# Antibody Fv edits against a Staphylococcus pseudintermedius HAD hydrolase-like protein

The target is a HAD hydrolase-like protein from Staphylococcus pseudintermedius, and the sequence used here may be a single domain of it. The binding site is mostly loop, bordered by a helix and a short stretch of strand.

Target sequence: MSVASDAYFIGDHFDNDILGAMQVGWKAIWYNRRNRPQTDMTKQPTKTVMTEKALFEAIQNIIESA

Starting antibody Fv: VH: QVQLLQSGAELVRPGASVTLSCKASGYTFTDYHIHWVKQTPVRGLDWIGAFNPETGQSASNQKVKGRAILTADKSSSTAYMELRSLTSEDSAVYYCTRLDGLIGFGVWGTGTTVTVSS VL: DVLMTQTPLSLPVSLGGQASISCRSSQSLLSKYGNNELEWYLQKPGQSPKLLIYKASNRFSGVPDRFSGSGSGTDFTLKISRVETEDLGVYYCFQTYKEPATFGGGTKLEIK

The two are predicted to dock like this:
């Protein structure tokens, strides 16, 4: 996997995983399979995916773009 | 080439409803929240609410609770705001805007003027 | 709600001069990650608002370096050096620390 300034974090908890990662400069994919609400609509994950298929596709796009 | 094109001016009567549209182009619609902002000469800009097209979640300012309904149509990349039970205080320009991650509102719509006249 | 107070309401300046706009919030906007959740927007006459500054001091893409933001906690300042006619309009601060997100009342920048 190539190393770049565009490190990605993948997590399922909006507050603990996604916001934390993005505040320190990571891009973040929120795997929201249970369709849980965001606690703050003024903050946006780099990408939100709702299914395992969509998550796999998002990861493939990252790999192919690197 | 990223754009948000808003519907044209509306003249409506008190007590009626109006639906404003915001057509997105030049990007993947479901990747970004759409926010709505009201503008009047006296109060300036007021945040109305937000809609996430990916999850269907919405949030709105308490000042418009129950009267503002935020939706979207993914197939046409169009966001909507319905305002119900209009009064003269709802006369304003309404903007849609796109939230860019943790940065802010990087792309704004063209604005729709709503005039509520008895 | 977080109250955002801007001063002055109107700011006349000479072309080529400097402008300084103040924004004060009713509570701290400093997040636990060390970022102030404060933005500045400009609305030129007849146009939609445009983002200038995010996280109190970062210029948005394409914004000239004569715009600078500073401050932390509850007190924030936008400075504009070498004011040009394209800088005229109404400036708004905006907080995203706590829902509902709120704007300041605006500061109109105009020529003396």
């Amino acid at each position: 996997m190539s190393v770049a300034s565009d490190a990605y974090f993948i997590g399922d908890h909006f507050d603990n995983d996604i916001l934390g990662a993005m505040q320190v400069g990571w891009k973040a994919i929120w795997y929201n399979r249970r369709n849980r609400p965001q606690t703050d609509m003024t903050k946006q994950p780099t990408k939100t995916v709702m299914t395992e298929k969509a998550l796999f596709e998002a990861i493939q796009n990252i790999i192919e773009s690197a | 080439q990223v754009q948000l094109l808003q519907s044209g001016a509306e003249l409506v009567r008190p007590g009626a409803s109006v639906t404003l549209s915001c057509k997105a182009s030049g990007y993947t619609f479901t990747d970004y929240h759409i926010h709505w902002v009201k503008q009047t000469p006296v109060r300036g800009l007021d945040w109305i609410g937000a809609f996430n097209p990916e999850t269907g979640q919405s949030a709105s300012n308490q000042k418009v609770k129950g009267r503002a309904i935020l939706t979207a149509d993914k197939s046409s990349s169009t966001a909507y705001m319905e305002l119900r039970s209009l009064t003269s205080e709802d006369s304003a320009v309404y903007y849609c805007t796109r939230l860019d991650g943790l940065i802010g509102f990087g792309v704004w719509g063209t604005g729709t003027t709503v005039t509520v006249s008895s | 709600d977080v109250l955002m107070t801007q001063t002055p309401l109107s700011l006349p300046v000479s072309l080529g001069g400097q402008a300084s706009i103040s924004c004060r919030s009713s509570q701290s906007l400093l997040s636990k990650y060390g970022n102030n959740e404060l933005e500045w927007y400009l609305q030129k006459p007849g146009q939609s608002p445009k983002l200038l500054i995010y996280k109190a001091s970062n210029r948005f893409s394409g914004v000239p370096d004569r715009f600078s933001g500073s401050g932390s906690g509850t007190d924030f300042t936008l400075k504009i050096s070498r004011v040009e006619t394209e800088d005229l309009g109404v400036y708004y601060c905006f907080q995203t620390y706590k829902e509902p997100a709120t704007f300041g009342g605006g500061t109109k920048l105009e020529i003396k």

Numbering is sequential along each chain and follows no antibody scheme. The site takes in the target loop from Pro37 to Thr46, the helix around Met22 and Gln23, and the strand residues Lys47 and Thr48. All structures and changes in binding described here are computed, and none is measured.

Each variant is compared with the parent, meaning the best design so far. The first parent is the starting Fv.

## Heavy-chain Leu102Ala

Leu102Ala is likely a setback. In the parent, this CDR-H3 leucine lies against target Met22, Gln23 and Lys43, spanning the helix and the loop. Alanine reaches only Met22, and heavy-chain Asn52 also loses its hydrogen bond to target Gln38. The methyl group probably leaves too much surface uncovered, despite a new salt bridge from heavy-chain Glu54 to target Lys47. The edit is dropped.

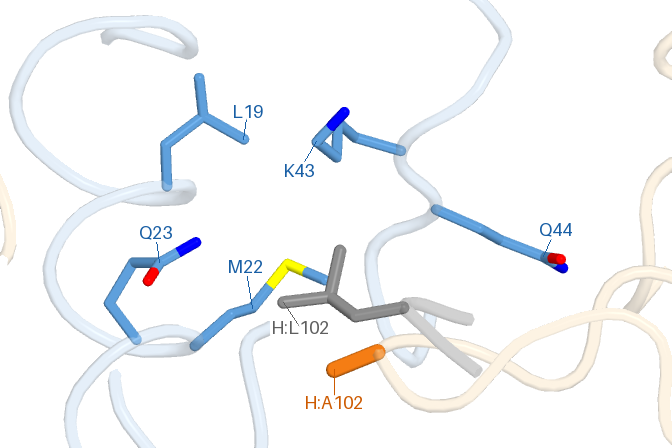
Heavy-chain Leu102Ala, with the old side chain in gray, the new one in orange, and target residues including Met22, Gln23 and Lys43 in blue. The close-ups each come from a single predicted structure, whose polar contacts are dashed; some don't hold up in repeat predictions, and the text doesn't count them.

## Heavy-chain Leu102Tyr

For the Leu102Tyr variant, predicted affinity falls relative to the parent. Tyrosine keeps target Met22 and reaches Gly25, but gives up Gln23 and Lys43. Hydrogen bonds to target Gln38 and Thr42 disappear elsewhere. A smaller and a larger side chain both lose the same packing partners, which suggests that leucine's branched shape matters more than bulk. Leucine stays.

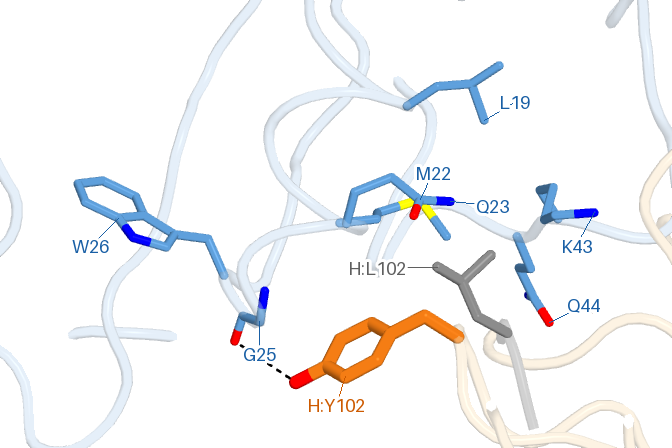
Heavy-chain Leu102Tyr, shown with target Met22, Gln23, Gly25 and Lys43.

## Heavy-chain Glu54Ser

With Glu54Ser, binding is expected to stay flat. The CDR-H2 glutamate rests against target Thr48, whereas the shorter serine only grazes it. That contact seems to contribute little, and the parent is unchanged.

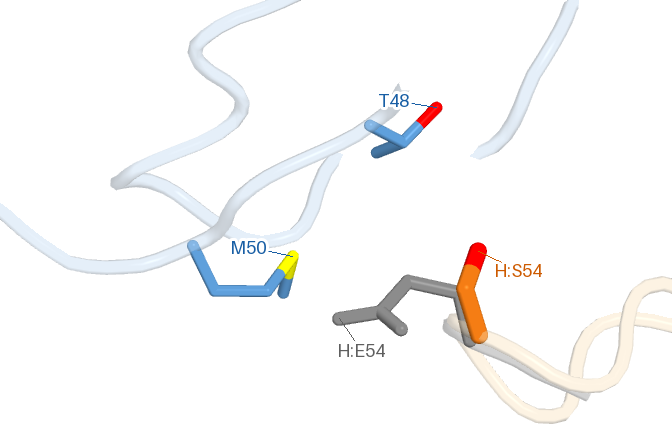
Heavy-chain Glu54Ser beside target Thr48 and Met50.

## Heavy-chain Ala50Tyr

The Ala50Tyr variant is predicted to bind less tightly than the parent. Both side chains at this CDR-H2 position touch target Met41. With tyrosine, however, heavy-chain His33 loses its hydrogen bonds to target Gln38 and the Met41 backbone, and the salt bridge to target Lys47 passes from heavy-chain Asp31 to Glu54. The large ring plausibly crowds the methionine and shifts the loop, even though heavy-chain Trp47 now touches Met41 too. Alanine stays.

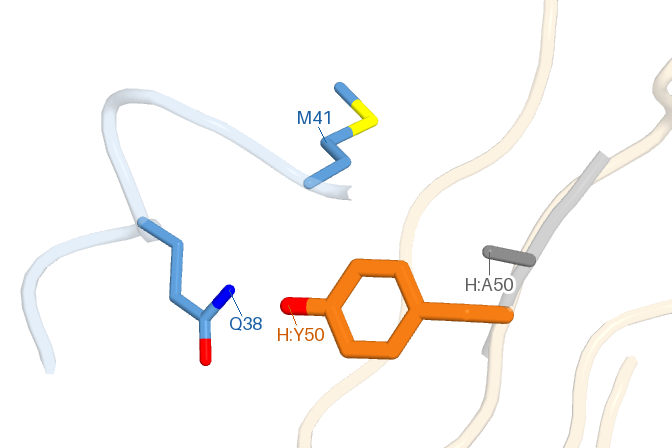
Heavy-chain Ala50Tyr with target Gln38 and Met41.

## Heavy-chain Phe51Tyr

Modelled with the target, the Phe51Tyr variant seems no different as a binder. Either ring makes only marginal contact with target Met41, so the added hydroxyl has no evident partner. Light-chain Asn35 gains a hydrogen bond to the target Gln23 backbone without apparent benefit. The edit is not kept.

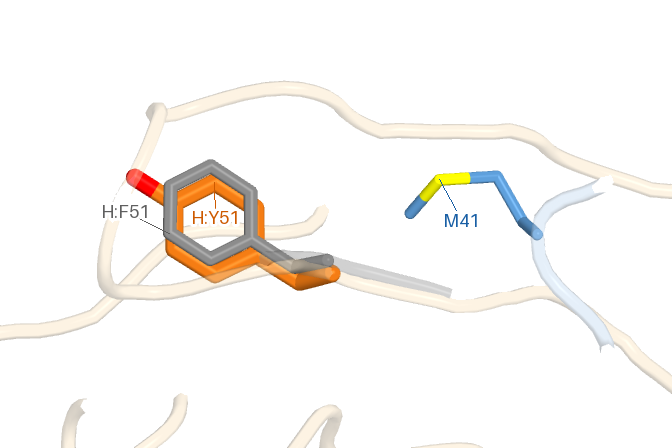
Heavy-chain Phe51Tyr and target Met41.

## Heavy-chain Tyr32Arg

Tyr32Arg is likely a wash. The CDR-H1 tyrosine lies against target Gln44, and arginine does the same without forming a salt bridge. Its long chain and flat guanidinium group can presumably stand in for the ring as a packing surface. The parent keeps tyrosine.

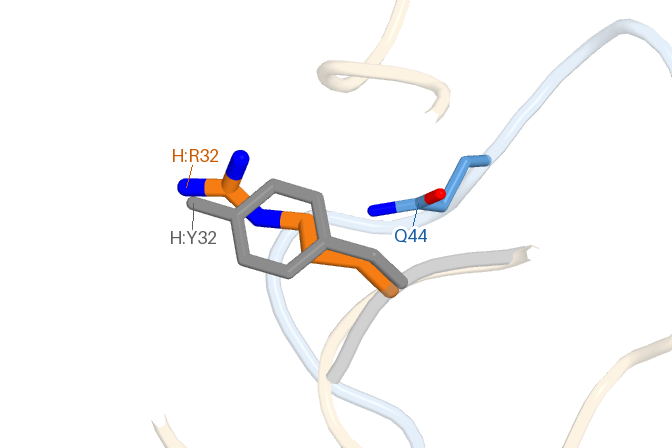
Heavy-chain Tyr32Arg next to target Gln44.

## Light-chain Glu37Ile

For the Glu37Ile variant, computed affinity drops below the parent's. The CDR-L1 glutamate forms a salt bridge with target Lys43, while isoleucine has no charge to offer and only brushes Gln23. Heavy-chain hydrogen bonds to target Gln38 and the Met41 backbone also vanish, and new light-chain bonds to Gln23 do not compensate. Removing the lysine's counter-charge probably loosens the hold on the whole loop. Glutamate stays.

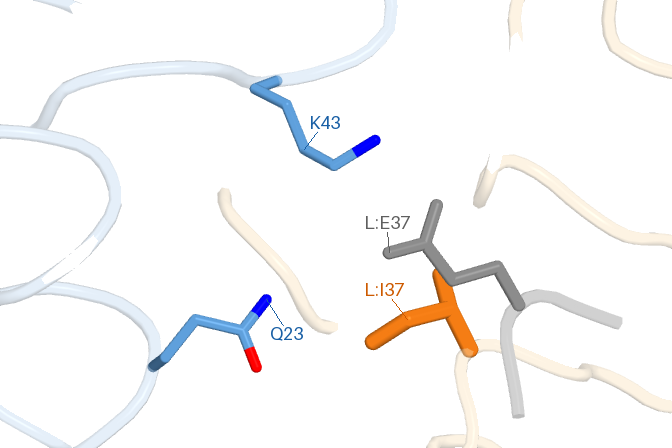
Light-chain Glu37Ile with target Gln23 and Lys43.

## Heavy-chain His33Thr

If His33Thr is applied, predicted binding stays level. The CDR-H1 histidine hydrogen-bonds to target Gln38 and the Met41 backbone, and lies against Met41 and Gln44. Threonine gives these up, but keeps the main-chain bond to Gln44 and adds a side-chain bond to it.

Elsewhere, heavy-chain Glu54 engages target Lys47 and the Thr48 backbone, while other hydrogen bonds to the loop are lost. Gains and losses appear to cancel, so the imidazole ring itself seems replaceable. The edit is not carried forward.

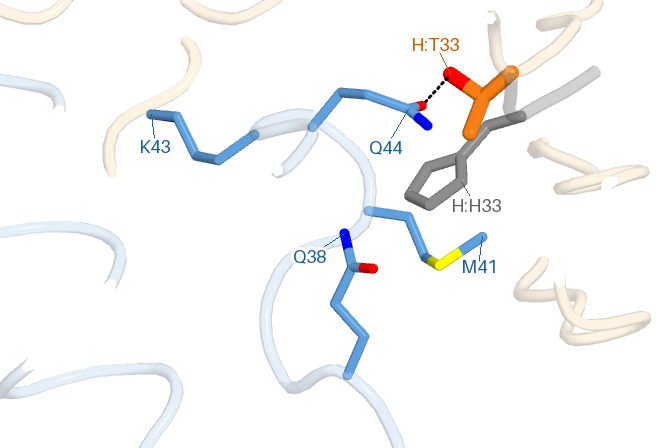
Heavy-chain His33Thr among target Gln38, Met41, Lys43 and Gln44.

## Light-chain Tyr33Thr

The Tyr33Thr variant is expected to bind much as the parent does. The CDR-L1 tyrosine covers Gly20 and Gln23 on the target helix, and threonine retains only Gln23. A main-chain hydrogen bond appears from heavy-chain Leu99 to target Gln44, while bonds to Gln23 and Gln38 are lost elsewhere. Covering Gly20 seems to be optional, and the parent stands.

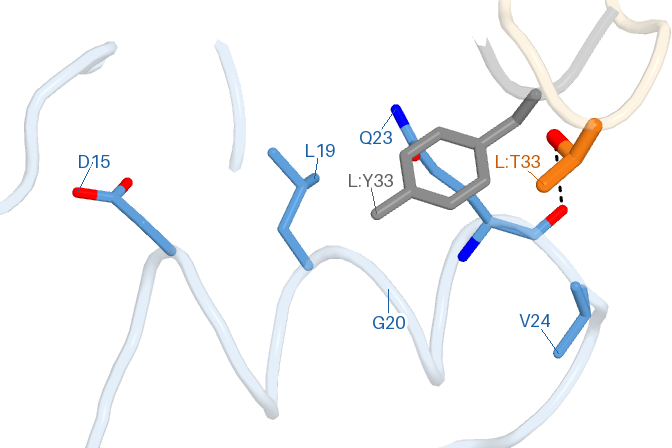
Light-chain Tyr33Thr by target Leu19, Gly20 and Gln23.

## Heavy-chain Glu54His

In the modelled complex, Glu54His seems to make no difference to binding. Histidine keeps the contact with target Thr48 and adds a hydrogen bond to its backbone, while heavy-chain Asn52 loses its bond to target Gln38. Glutamate, serine and histidine all fare alike here, as might be expected at the edge of an interface. The edit is dropped.

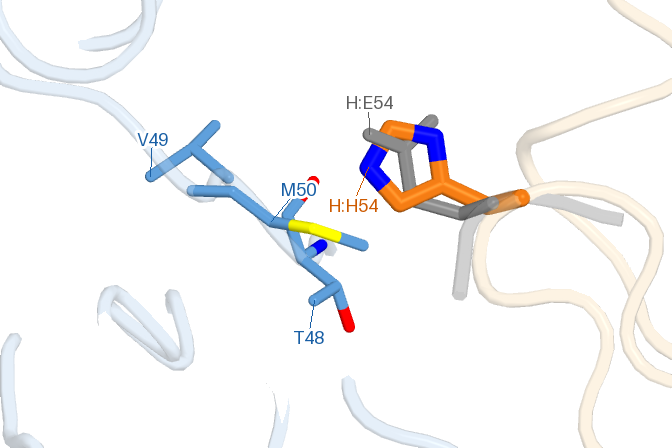
Heavy-chain Glu54His with target Thr48, Val49 and Met50.

## Heavy-chain His33Asn

His33Asn is likely an improvement. Asparagine preserves histidine's hydrogen bonds to target Gln38 and the Met41 backbone, along with the main-chain bond and packing at Gln44. Neither this position nor heavy-chain Ala59 now rests against Met41.

No new contact accounts for the gain. One reading is that the amide, which can both donate and accept hydrogen bonds, satisfies the same partners with less crowding. That would fit threonine's neutral result, since it is also small but misses Gln38 and Met41. This variant becomes the parent.

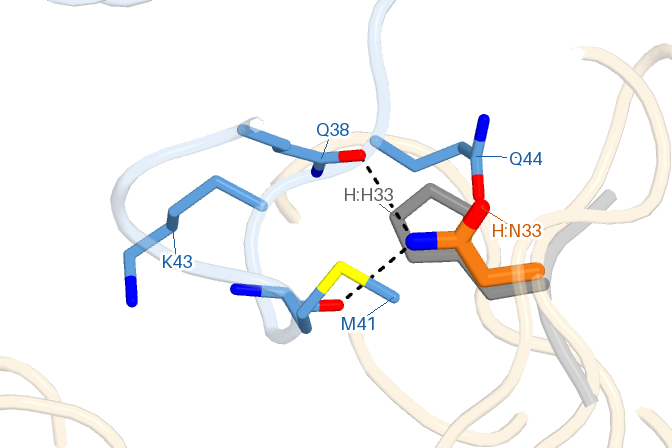
Heavy-chain His33Asn among target Gln38, Met41, Lys43 and Gln44.

## Heavy-chain Leu99Thr

For the Leu99Thr variant, predicted affinity rises above that of the new parent. The CDR-H3 leucine lies along target Thr42, Lys43 and Gln44. Threonine touches only Thr42, but also hydrogen-bonds to its backbone. Heavy-chain His35 gains packing against target Met41, and light-chain Glu99 loses its bond to the Met41 backbone.

This stretch of loop is polar, so a small side chain that pairs with the backbone may suit it better than a broader hydrocarbon surface. The parent now carries heavy-chain His33Asn/Leu99Thr.

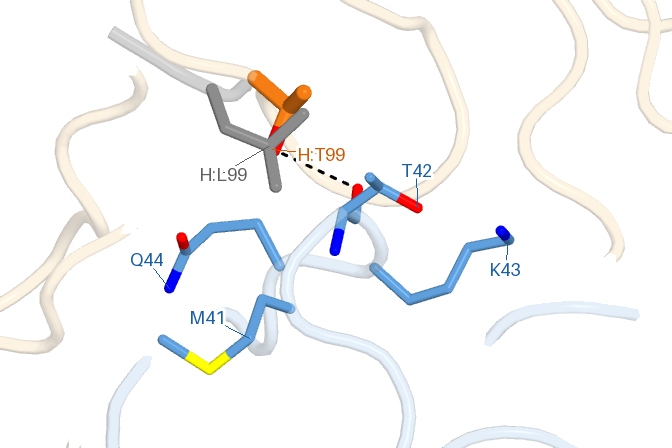
Heavy-chain Leu99Thr alongside target Met41, Thr42, Lys43 and Gln44.

## Heavy-chain His35Leu

With His35Leu, binding is predicted to hold steady. Histidine bonds to the target Met41 backbone and touches Met41 and Thr42, whereas leucine scarcely reaches either. Heavy-chain Thr99 and Phe105 pick up packing against target Gln44 and Thr42, respectively, which may offset the loss. Histidine stays.

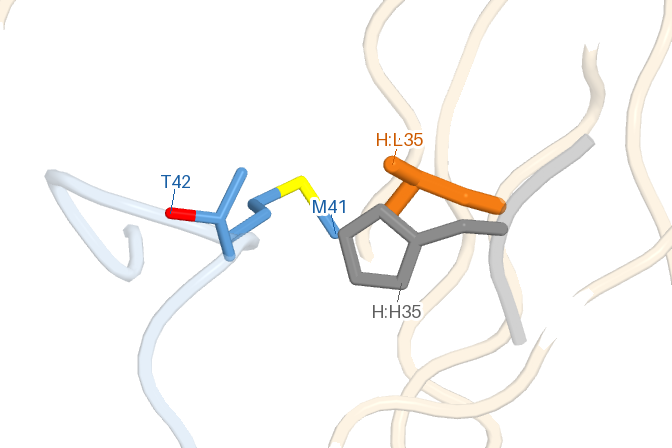
Heavy-chain His35Leu with target Met41 and Thr42.

## Light-chain Lys55Gly

The Lys55Gly variant is expected to bind more weakly than the parent. The CDR-L2 lysine only skims target Gln23, and glycine makes no lasting contact, so direct interactions explain little. Farther away, heavy-chain Thr99 loses its packing against target Thr42, as does heavy-chain Glu54 against target Met50. The lysine may support neighbouring binder loops, or glycine may add unhelpful flexibility. The edit is dropped.

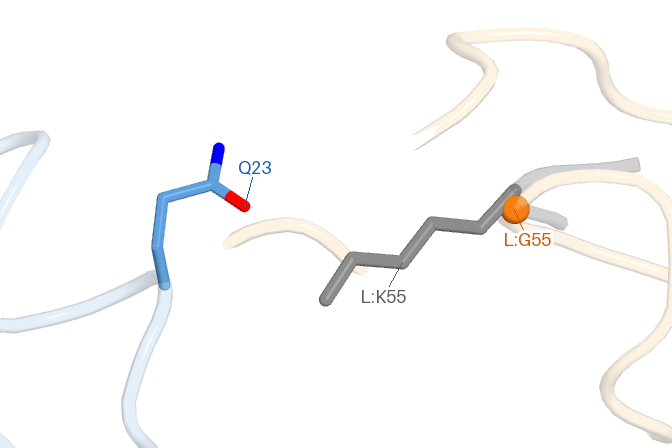
Light-chain Lys55Gly and target Gln23.

## Light-chain Tyr33Asn

Modelled in the complex, the Tyr33Asn variant appears to bind about as well as the parent. In this parent, tyrosine bonds to the target Asp15 backbone and covers Leu19, Gly20 and Gln23. Asparagine keeps only a faint contact with Gln23, and light-chain Thr96 loses its main-chain bond to target Lys43. As with threonine here, the result suggests that the ring contributes less than its footprint implies. The parent is unchanged.

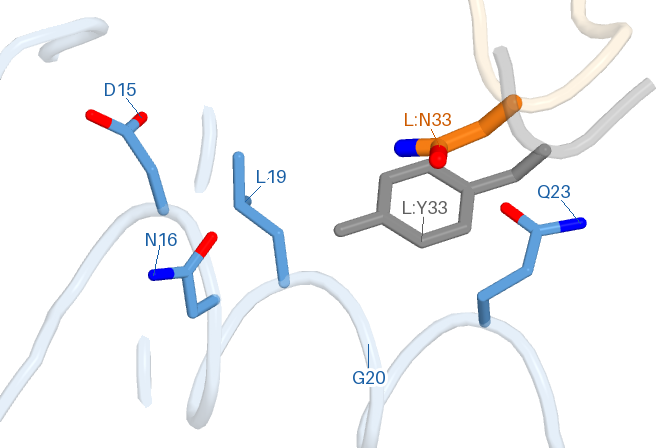
Light-chain Tyr33Asn by target Asp15, Leu19, Gly20 and Gln23.

## Heavy-chain Tyr32Phe

Tyr32Phe is likely neutral. Phenylalanine lies against target Gln44 just as tyrosine does, so the hydroxyl seems dispensable. Together with the arginine result, this points to a position that accepts several kinds of large side chain. The edit is not kept.

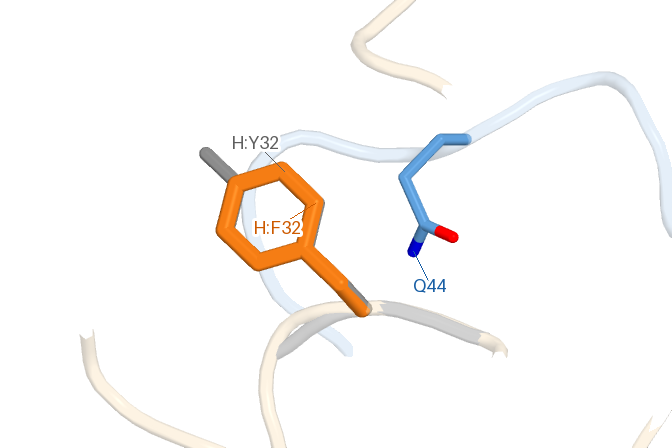
Heavy-chain Tyr32Phe next to target Gln44.

## Final design: heavy-chain His33Asn/Leu99Thr

The best design carries heavy-chain His33Asn/Leu99Thr with the original light chain. It is predicted to be a far better binder than the starting Fv, although confidence in its modelled interface is only moderate.

Final sequence: VH: QVQLLQSGAELVRPGASVTLSCKASGYTFTDYNIHWVKQTPVRGLDWIGAFNPETGQSASNQKVKGRAILTADKSSSTAYMELRSLTSEDSAVYYCTRTDGLIGFGVWGTGTTVTVSS VL: DVLMTQTPLSLPVSLGGQASISCRSSQSLLSKYGNNELEWYLQKPGQSPKLLIYKASNRFSGVPDRFSGSGSGTDFTLKISRVETEDLGVYYCFQTYKEPATFGGGTKLEIK

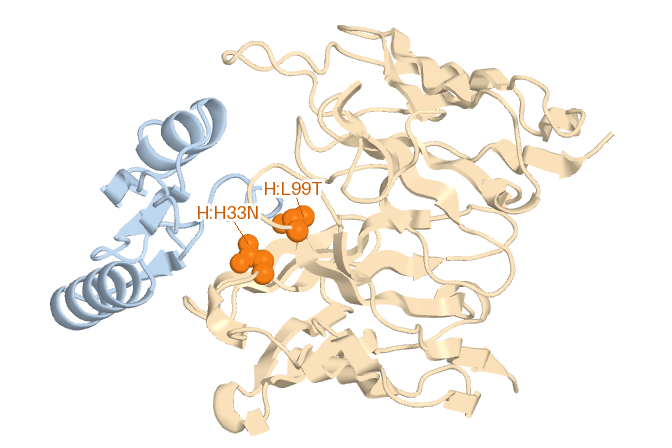
The whole final complex, with the target in pale blue, the binder in pale orange and the heavy-chain His33Asn/Leu99Thr side chains as orange spheres.

## What this target wants from a binder

The predictions favor compact polar side chains that hydrogen-bond to the target loop from Gln38 to Gln44, especially its backbone. Asparagine at heavy-chain 33 pairs with target Gln38 and Met41, and threonine at heavy-chain 99 pairs with Thr42. Main-chain bonds from heavy-chain Asp31, Asn33 and Gly101 hold target Gln44, though their contribution is not isolated.

Around that core, the models favor leucine at heavy-chain 102 to span target Met22, Gln23 and Lys43, and glutamate at light-chain 37 to balance the charge of Lys43. They also prefer a small residue at heavy-chain 50, beside target Met41, and lysine over glycine at light-chain 55.

Heavy-chain positions 32, 35, 51 and 54 and light-chain position 33 tolerate the replacements tried, with no predicted gain. The changes to avoid, according to the predictions, are shrinking heavy-chain Leu102 or making it aromatic, placing a bulky ring at heavy-chain 50, swapping light-chain Glu37 for a hydrophobic residue, and removing the side chain of light-chain Lys55.